# Design review: an antibody Fv against a PPOX class enzyme

The Fv covers an acidic loop, the helices flanking it and a few neighbouring strand residues on a PPOX class probable F420-dependent enzyme from Actinomycetes.

Target sequence: MTADDRHLAFLAEHRWGVLATVKRDGRPQLSNVGYAYDPAQRLFRVSVTADRAKTRNLLADPRVTLHVSSPDFWSWVAVEGTAELTPVAADPHDATVDELVAYYRGVSGEHEDWDDYRRAMVADRRLVVRFAPTHTYGQLSG

Starting Fv: VH: QVQLVQSGAEVKKPGASVKVSCKAFGYNIFEGHMHWVRQAPGQGLEWVGWIDGFTGSTRYAQKFQGRVTMTRDTSISTAYMELSRLRSDDTAVYYCARVFDSQGELTVSWGQGTMVTVSS VL: DIQMTQSPSSVSASVGDRVTIACQASQYISNELNWYQQRPGKAPQLLIYKASTLASGVPSRFSGSGSGTDFTLTINSLQPEDFATYYCQQRYSSVRTFGGGTKLEIK

Predicted structure:
């Protein structure tokens, strides 16, 4: 099992992290995000709204880093990637909303009312930021 | 070892409001839904509603629509249920219950209950 | 709202007996039916979900069956800890509803 495999296994066991995007002046913008990692696809997903700063940053510079710490702070992993953005959700049954459903399942399991969730994603103007891991680094205690 | 710890018993007059808290331990409150269920003395279980721990979206039983508000604060891992315009028939034990449905497995963990007494 | 009707409302039985509790939905709910056990003074606990799947840690003397509108909880060889109230709950609608409960008492 490679170091990358151990890092990705750690990330698959967590759902909360800090997403870093690059502002126009080169300074990182940090925000707390829920993320879903699909090990079969090696693909990270984060739900964002169209009008947020992180969304605008990724349109200009698609480099992304996700940092995840264990609750005791002594284990942590950072993963780097290049973001791809879906279209903004426009219809409850479009491909973006299907991907938002997959994201929610990864973060929170089954929704108690999927039809309501789908409508909310369109109303909120949600989209998915996805990225594959290109580099990982971190410290796994234990 | 999911654990839900609810706020203490409340005595209220008709027309007042009550806000019950439910603090989650052993998991991230983002995971799954928090349901609220009440039980009047000597009576059966009655579903009040749920809140999606991740998005904050809610669904309420029709009889409570307009009187109940469910919220959560992820920074302190706590869910809340507020019931307004209390009546004597709102006297009950109020439970929070975490419902998590993932990969075909359903898990439900309950708080200890909060007695709310509404009397003049 | 989907109404859930349980029968009987109470039953007396002895340790070692077999008990069957019925639950009927007012409309089709597929297999989206949970059973809960509530001991006096305690919060409810999940016994069965999806009509027939035992929750983690639930003894095999409990079983559930049914689909559509008619559902059954069976307890084989009652133990002292099984004397409690049992509730069905439909999970088909996003608006959940419980049955009225069945109190299982020691004879």
């Amino acid at each position: 099992m490679t170091a990358d495999d151990r890092h990705l296994a750690f990330l698959a066991e967590h759902r909360w992290g800090v997403l870093a995007t690059v502002k126009r002046d080169g300074r990182p913008q940090l925000s707390n995000v829920g993320y879903a990692y699909d090990p079969a696809q090696r693909l990270f997903r984060v739900s964002v709204t169209a009008d947020r700063a992180k969304t605008r940053n990724l349109l200009a510079d698609p480099r992304v880093t996700l940092h995840v710490s264990s609750p005791d702070f002594w284990s942590w992993v950072a993963v780097e990637g290049t973001a791809e953005l879906t279209p903004v959700a426009a219809d409850p049954h479009d491909a973006t909303v299907d991907e938002l459903v997959a994201y929610y399942r990864g973060v929170s399991g089954e929704h108690e009312d999927w039809d309501d969730y789908r409508r909310a994603m369109v109303a909120d103007r949600r989209l998915v930021v996805r990225f594959a891991p290109t580099h990982t680094y971190g410290q796994l205690s234990g | 070892q999911v654990q839900l710890v609810q706020s203490g018993a409340e005595v209220k007059k008709p027309g007042a409001s009550v806000k019950v808290s439910c603090k989650a331990f052993g998991y991230n409150i983002f995971e799954g839904h928090m349901h609220w269920v009440r039980q009047a003395p000597g009576q059966g279980l009655e579903w009040v509603g749920w809140i999606d721990g991740f998005t904050g979206s809610t669904r309420y039983a029709q009889k409570f629509q307009g009187r109940v508000t469910m919220t959560r604060d992820t920074s302190i891992s706590t869910a809340y249920m507020e019931l307004s315009r209390l009546r004597s028939d709102d006297t009950a034990v109020y439970y929070c219950a975490r419902v998590f449905d993932s990969q075909g497995e359903l898990t439900v963990s309950w708080g200890q209950g909060t007695m709310v007494t509404v009397s003049s | 709202d989907i109404q859930m009707t349980q029968s009987p409302s109470s039953v007396s039985a002895s340790v070692g007996d077999r008990v069957t509790i019925a639950c009927q939905a007012s409309q089709y709910i597929s297999n989206e039916l949970n059973w809960y056990q509530q001991r006096p003074g305690k919060a409810p606990q999940l016994l069965i979900y999806k009509a027939s799947t035992l929750a983690s840690g639930v003894p095999s003397r409990f079983s559930g069956s049914g689909s559509g509108t008619d559902f059954t909880l069976t307890i084989n060889s009652l133990q002292p800890e099984d004397f409690a109230t049992y509730y069905c709950q439909q999970r088909y609608s996003s608006v959940r509803t419980f049955g009225g409960g069945t109190k299982l008492e020691i004879k």

Numbering is sequential along each chain and follows no antibody scheme. Binder residues are marked VH or VL, and unmarked residues belong to the target.

The covered loop runs from Gly109 to Asp113, between helices bearing Tyr103, Tyr104, Val107 and Ser108 on one side and Asp116, Tyr117 and Met121 on the other. Trp16, Ser47 and Arg126 lie on strands. No experiment stands behind these structures or binding outcomes; all are computed predictions. Each variant is compared with its parent, the best design up to that point.

## CDR-H2 and CDR-H1 along the helices and loop

VH Thr55→Tyr is flagged as probably tighter than the parent in the prediction, and is carried forward. Threonine at this CDR-H2 position touches only Tyr117. Tyrosine keeps that contact, reaches Tyr104, Met121 and Arg126, and hydrogen-bonds to Ser47. A large ring with a polar tip seems to suit this partly hydrophobic patch.

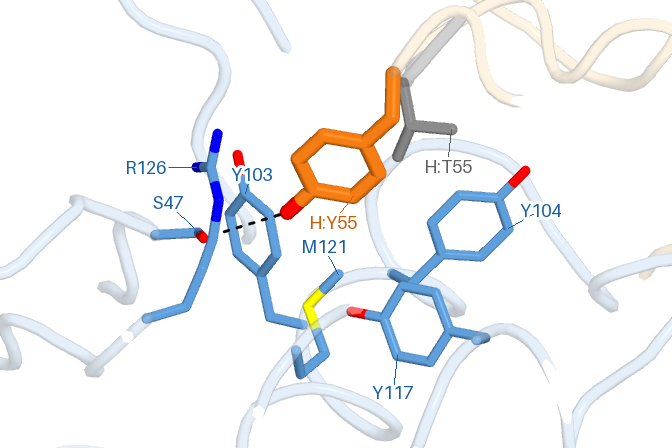
VH Thr55→Tyr is shown with the old side chain gray, the new one orange and target residues, including Ser47, Tyr104, Tyr117, Met121 and Arg126, blue. Here and below, any dashes link polar atoms that lie close in one sampled model; the text counts only contacts that most of the models share.

In silico, VH Gly32→Ala should lower affinity, so glycine stays. The backbone of this CDR-H1 glycine hydrogen-bonds to Ser108, whereas alanine holds no lasting contact with the target. The added methyl may crowd the approach or disfavor the backbone shape that the bond needs.

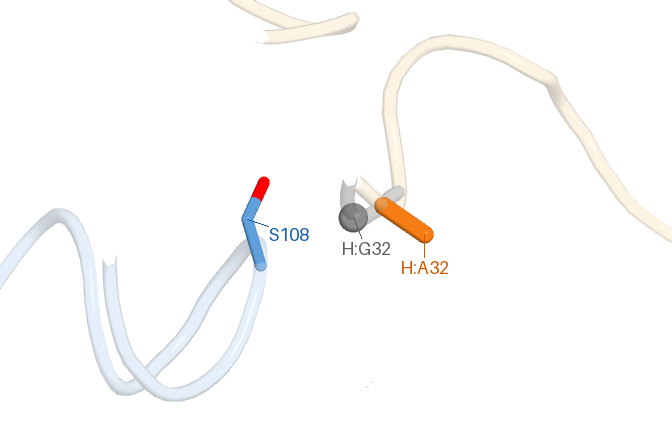
VH Gly32→Ala is shown beside Ser108.

Next to the parent, the VH Phe54→Ile variant is predicted to bind worse and is set aside. In CDR-H2, phenylalanine rests against Tyr103, Tyr104 and Val107, while isoleucine exchanges Tyr103 for Ser108. Isoleucine is still hydrophobic, but its branch close to the backbone may fit this helix poorly.

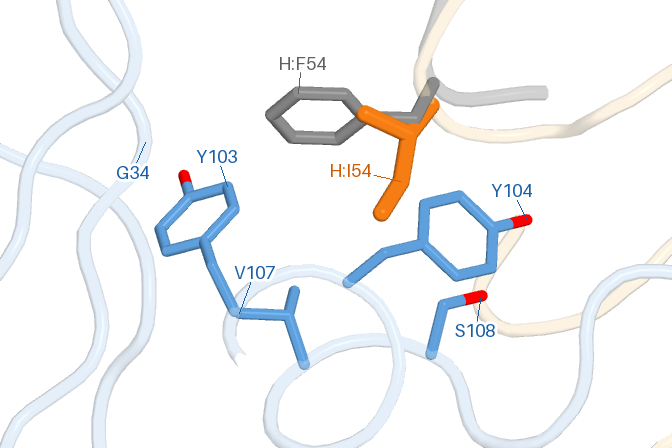
VH Phe54→Ile is shown with Gly34, Tyr103, Tyr104, Val107 and Ser108.

Against the target, the VH His33→Phe form is expected to perform worse than the parent, and is dropped. Either ring in this CDR-H1 position lies against His111 and Glu112, but only histidine can hydrogen-bond to the Glu112 backbone. VH Trp50 also loses its contact with His111. Ring packing alone appears insufficient here.

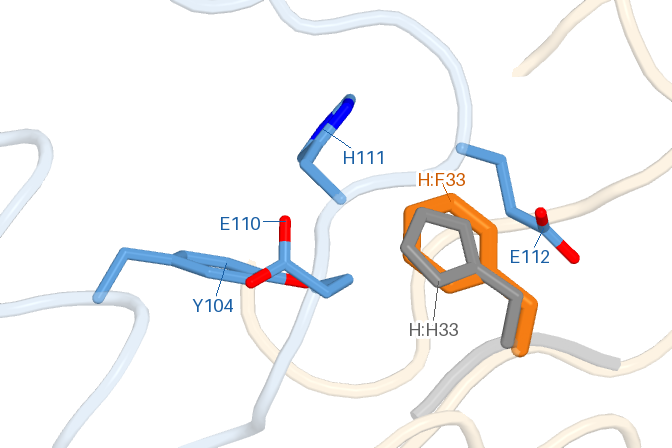
VH His33→Phe is shown with Tyr104, Glu110, His111 and Glu112.

The prediction flags VH Phe54→Leu as probably tighter, making it the new parent. Leucine keeps Tyr104 and Val107 but gives up Tyr103, and VL Arg96 loses a hydrogen bond to the Glu112 backbone. These losses do not explain the gain. Since isoleucine also loses Tyr103, the difference between the two isomers more likely lies in their shape.

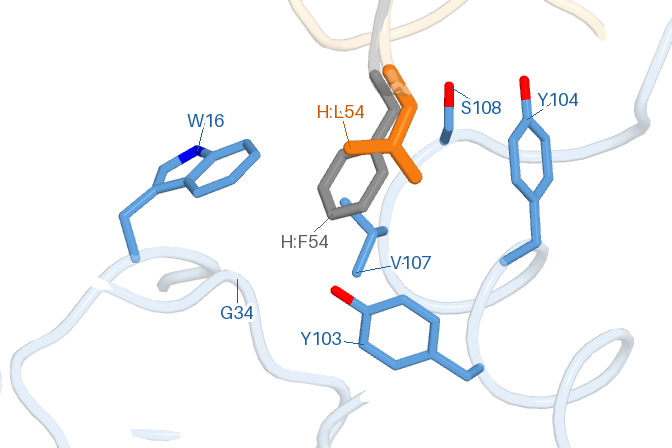
VH Phe54→Leu is shown with Trp16, Tyr103, Tyr104 and Val107 among its neighbours.

## Around Glu112 and the Tyr117 patch

In silico, VH His35→Lys should lower affinity sharply, and it is not kept. This CDR-H1 histidine hydrogen-bonds to Glu112, but lysine finds no stable partner on the target despite its complementary charge. The placement of the polar group probably matters more here than charge alone.

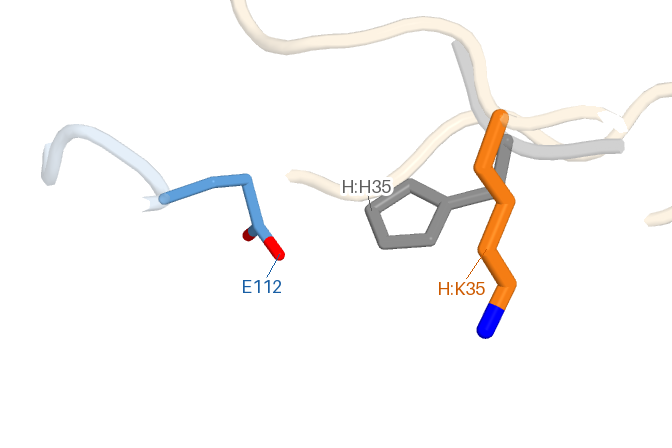
VH His35→Lys is shown beside Glu112.

Compared with the parent, VH Tyr55→Asp is predicted to bind far worse, so tyrosine remains. The packing against Tyr104, Tyr117, Met121 and Arg126 disappears, and aspartate forms nothing steady in its place. Added contacts to Glu112 from VH His35 and VL Arg96 do not compensate. A short carboxylate presumably cannot span the patch and is costly to shield from water.

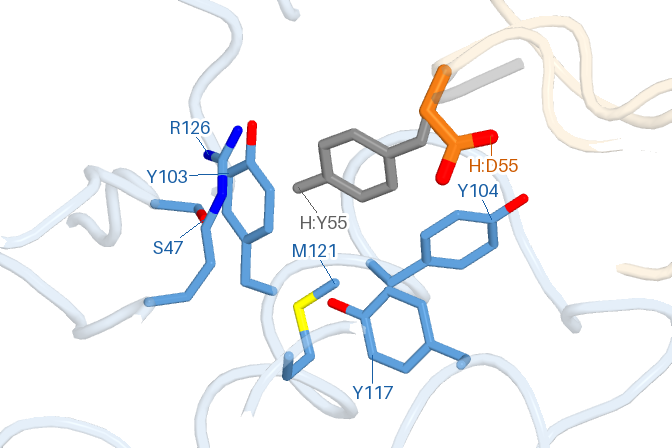
VH Tyr55→Asp is shown with Ser47, Tyr104, Tyr117, Met121 and Arg126.

The VL Arg96→Lys form is modelled as performing better against the target and becomes the parent. From CDR-L3, both side chains lie against Glu112 and form a salt bridge with it. The visible difference is that VH His35 now packs against Glu112 too. The slimmer lysine may let its neighbours settle around the glutamate while preserving the charge pair.

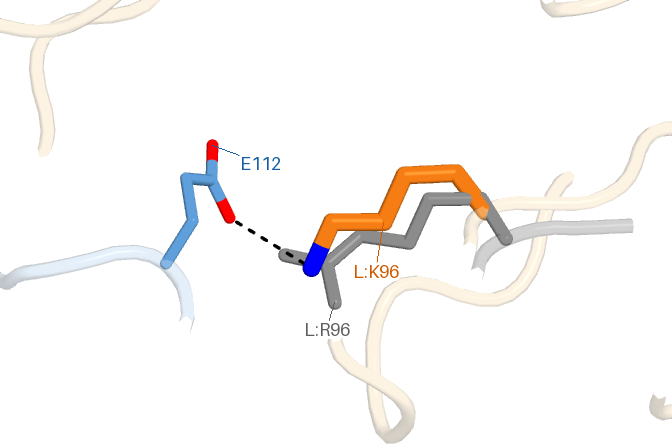
VL Arg96→Lys is shown beside Glu112.

VH Tyr55→Asp, now made alongside VL Lys96, is flagged by the prediction as probably far looser than the parent and is discarded. Tyrosine's packing and its hydrogen bond to Ser47 are lost, and aspartate only grazes His111 and Tyr117. The same result in both backgrounds suggests that this patch needs to be filled.

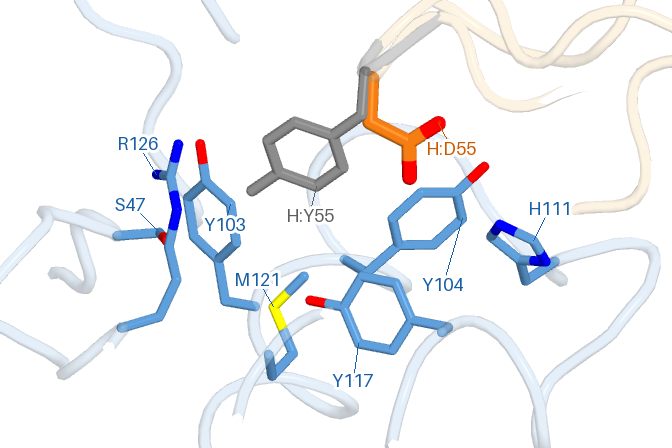
VH Tyr55→Asp is shown with Ser47, Tyr104, His111, Tyr117, Met121 and Arg126.

By computation, VL Arg91→Gln should greatly lower affinity, so arginine is retained. This CDR-L3 arginine also forms a salt bridge with Glu112, while neutral glutamine has no persistent target contact. VH Glu31 stops packing against Arg15 as well. The bridge from VL Lys96 apparently cannot make up for the missing one.

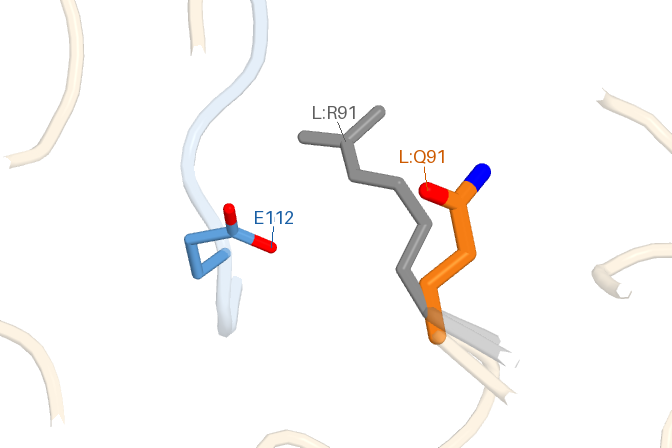
VL Arg91→Gln is shown beside Glu112.

## CDR-H1 and CDR-H3 at Trp16 and Ser108

Next to the parent, the VH Phe30→Gln variant is predicted to bind better, and the swap is adopted. Both residues lean on Trp16 from CDR-H1, and glutamine shows a backbone hydrogen bond to Ser108 that the parent lacks. Phenylalanine makes that bond in the starting design, however, so it is at most a partial explanation. A flexible polar side chain may simply be easier to accommodate.

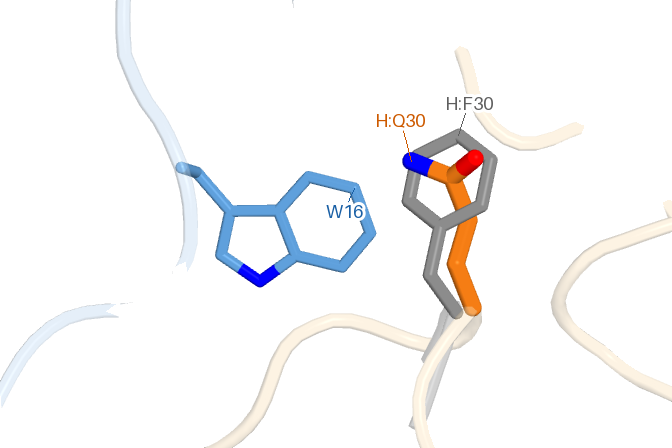
VH Phe30→Gln is shown beside Trp16.

Against the target, the VH Gln30→Trp form is expected to do worse, and glutamine stays. The Trp16 contact and the backbone bond to Ser108 both survive, although VH Tyr55 loses its hydrogen bond to Ser47. The local contacts give no reason for the decline, but both aromatics tried here trail glutamine.

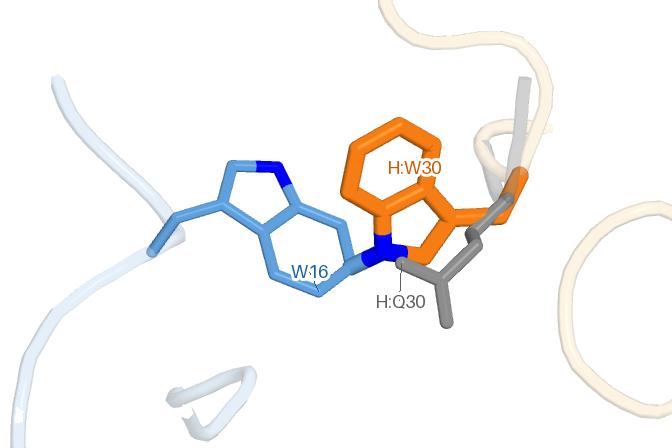
VH Gln30→Trp is shown beside Trp16.

The prediction marks VH Phe100→Ser as probably looser than the parent, and it is left behind. The CDR-H3 ring covers Ser108, whereas serine keeps no steady hold on the target. VH Gly32 also loses its backbone bond to Ser108, which suggests that the ring helps support the neighbouring loop.

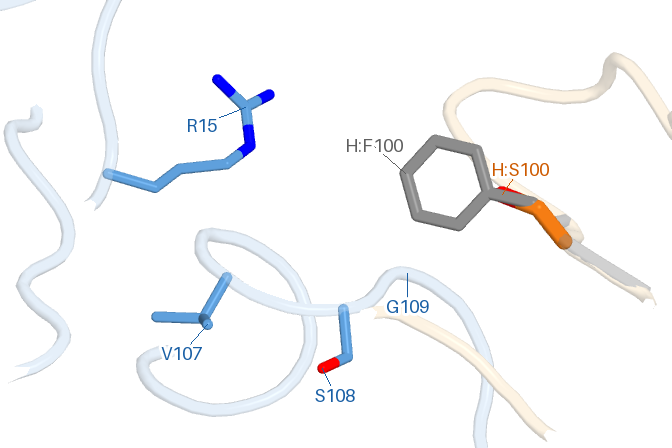
VH Phe100→Ser is shown with Arg15, Val107, Ser108 and Gly109.

## CDR-H2 at Tyr104

In silico, VH Asp52→Tyr should lower affinity severely, so aspartate is kept. Aspartate sits against Tyr104 and hydrogen-bonds to both Tyr104 and His111. The variant cannot be placed reliably on the target, leaving its contacts unknown. A bulky ring plausibly disrupts a compact polar junction.

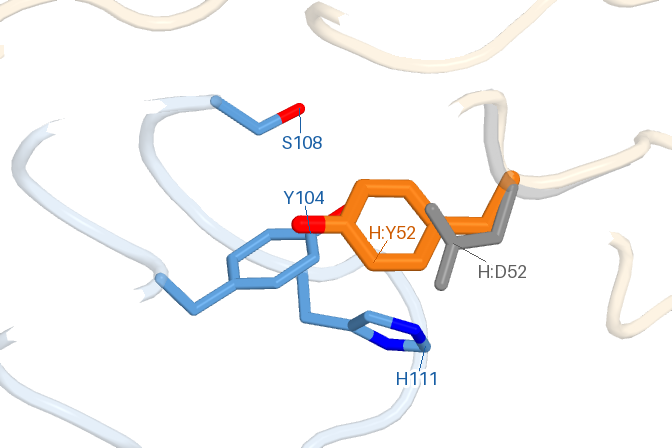
VH Asp52→Tyr is laid onto the parent's pose, with Tyr104, Ser108 and His111.

Relative to the parent, VH Leu54→Phe is predicted to bind worse and is not adopted. Phenylalanine retains leucine's contacts in this parent, with Trp16, Tyr104 and Val107, and adds Tyr103. As in the earlier comparison of these residues, reaching Tyr103 brings no net benefit.

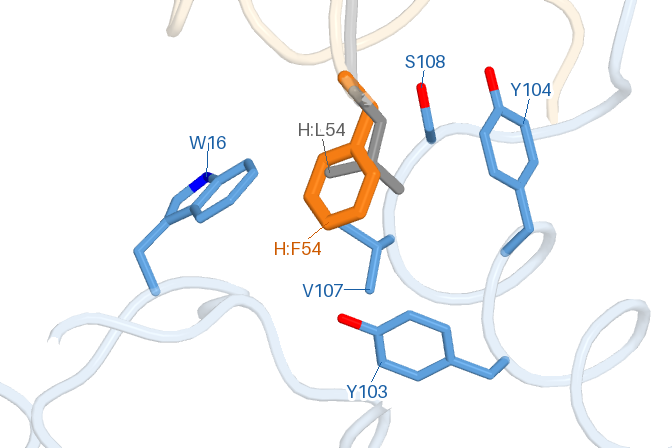
VH Leu54→Phe is shown with Trp16, Tyr103, Tyr104, Val107 and Ser108.

The VH Leu54→Trp form is computed to perform worse against the target, so leucine remains. Tryptophan adds Gly34, Tyr103 and Ser108 to leucine's contacts, but VH Gln30 loses its backbone bond to Ser108. The indole may crowd the site, gaining contact at the expense of fit.

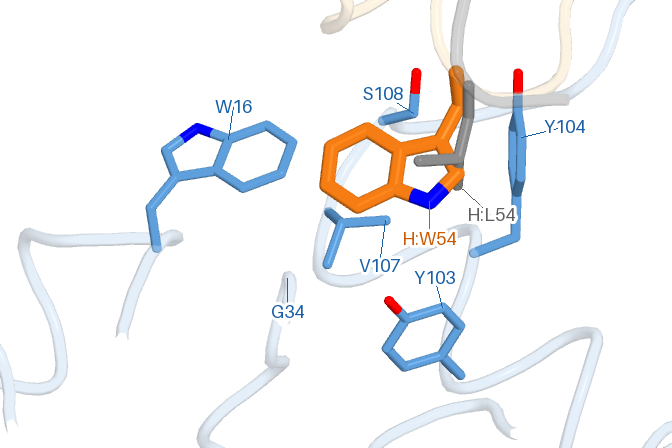
VH Leu54→Trp is shown with Trp16, Gly34, Tyr103, Tyr104, Val107 and Ser108.

## The whole interface

The best design overall carries VH Phe30→Gln/Phe54→Leu/Thr55→Tyr and VL Arg96→Lys. It is predicted to bind far better than the start, and its interface is modelled with confidence.

Final Fv: VH: QVQLVQSGAEVKKPGASVKVSCKAFGYNIQEGHMHWVRQAPGQGLEWVGWIDGLYGSTRYAQKFQGRVTMTRDTSISTAYMELSRLRSDDTAVYYCARVFDSQGELTVSWGQGTMVTVSS VL: DIQMTQSPSSVSASVGDRVTIACQASQYISNELNWYQQRPGKAPQLLIYKASTLASGVPSRFSGSGSGTDFTLTINSLQPEDFATYYCQQRYSSVKTFGGGTKLEIK

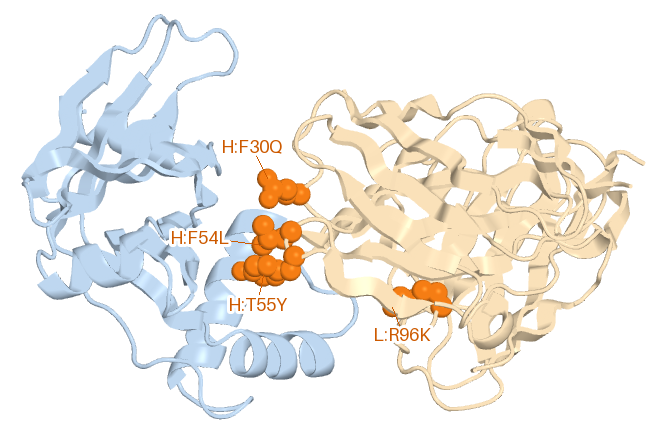
The final complex is shown with the target pale blue, the binder pale orange and the side chains that differ from the start as orange spheres.

At the acidic loop, the predictions favor well-placed positive charges and hydrogen-bonding groups. Glu112 pairs with VL Arg91 and VL Lys96 and hydrogen-bonds with VH His33 and VH His35. Neutralizing VL Arg91 or putting lysine in place of VH His35 carries a large predicted cost, and phenylalanine is a poorer choice than VH His33. VH Trp50, VH Arg59, VH Asp101 and VL Ser94 also engage this loop, but no variant tests them.

Along the helices, the predictions favor side chains matched to the space: small, polar VH Asp52 at Tyr104 and His111, medium-sized aliphatic VH Leu54 at Val107, and large aromatic VH Tyr55 across the Tyr117 patch. They argue against tyrosine at VH 52, isoleucine or aromatic rings at VH 54, and a short acid at VH 55.

Around Trp16 and Ser108, they favor glutamine over an aromatic at VH 30, glycine over alanine at VH 32, and a phenylalanine ring over a small polar side chain at VH 100.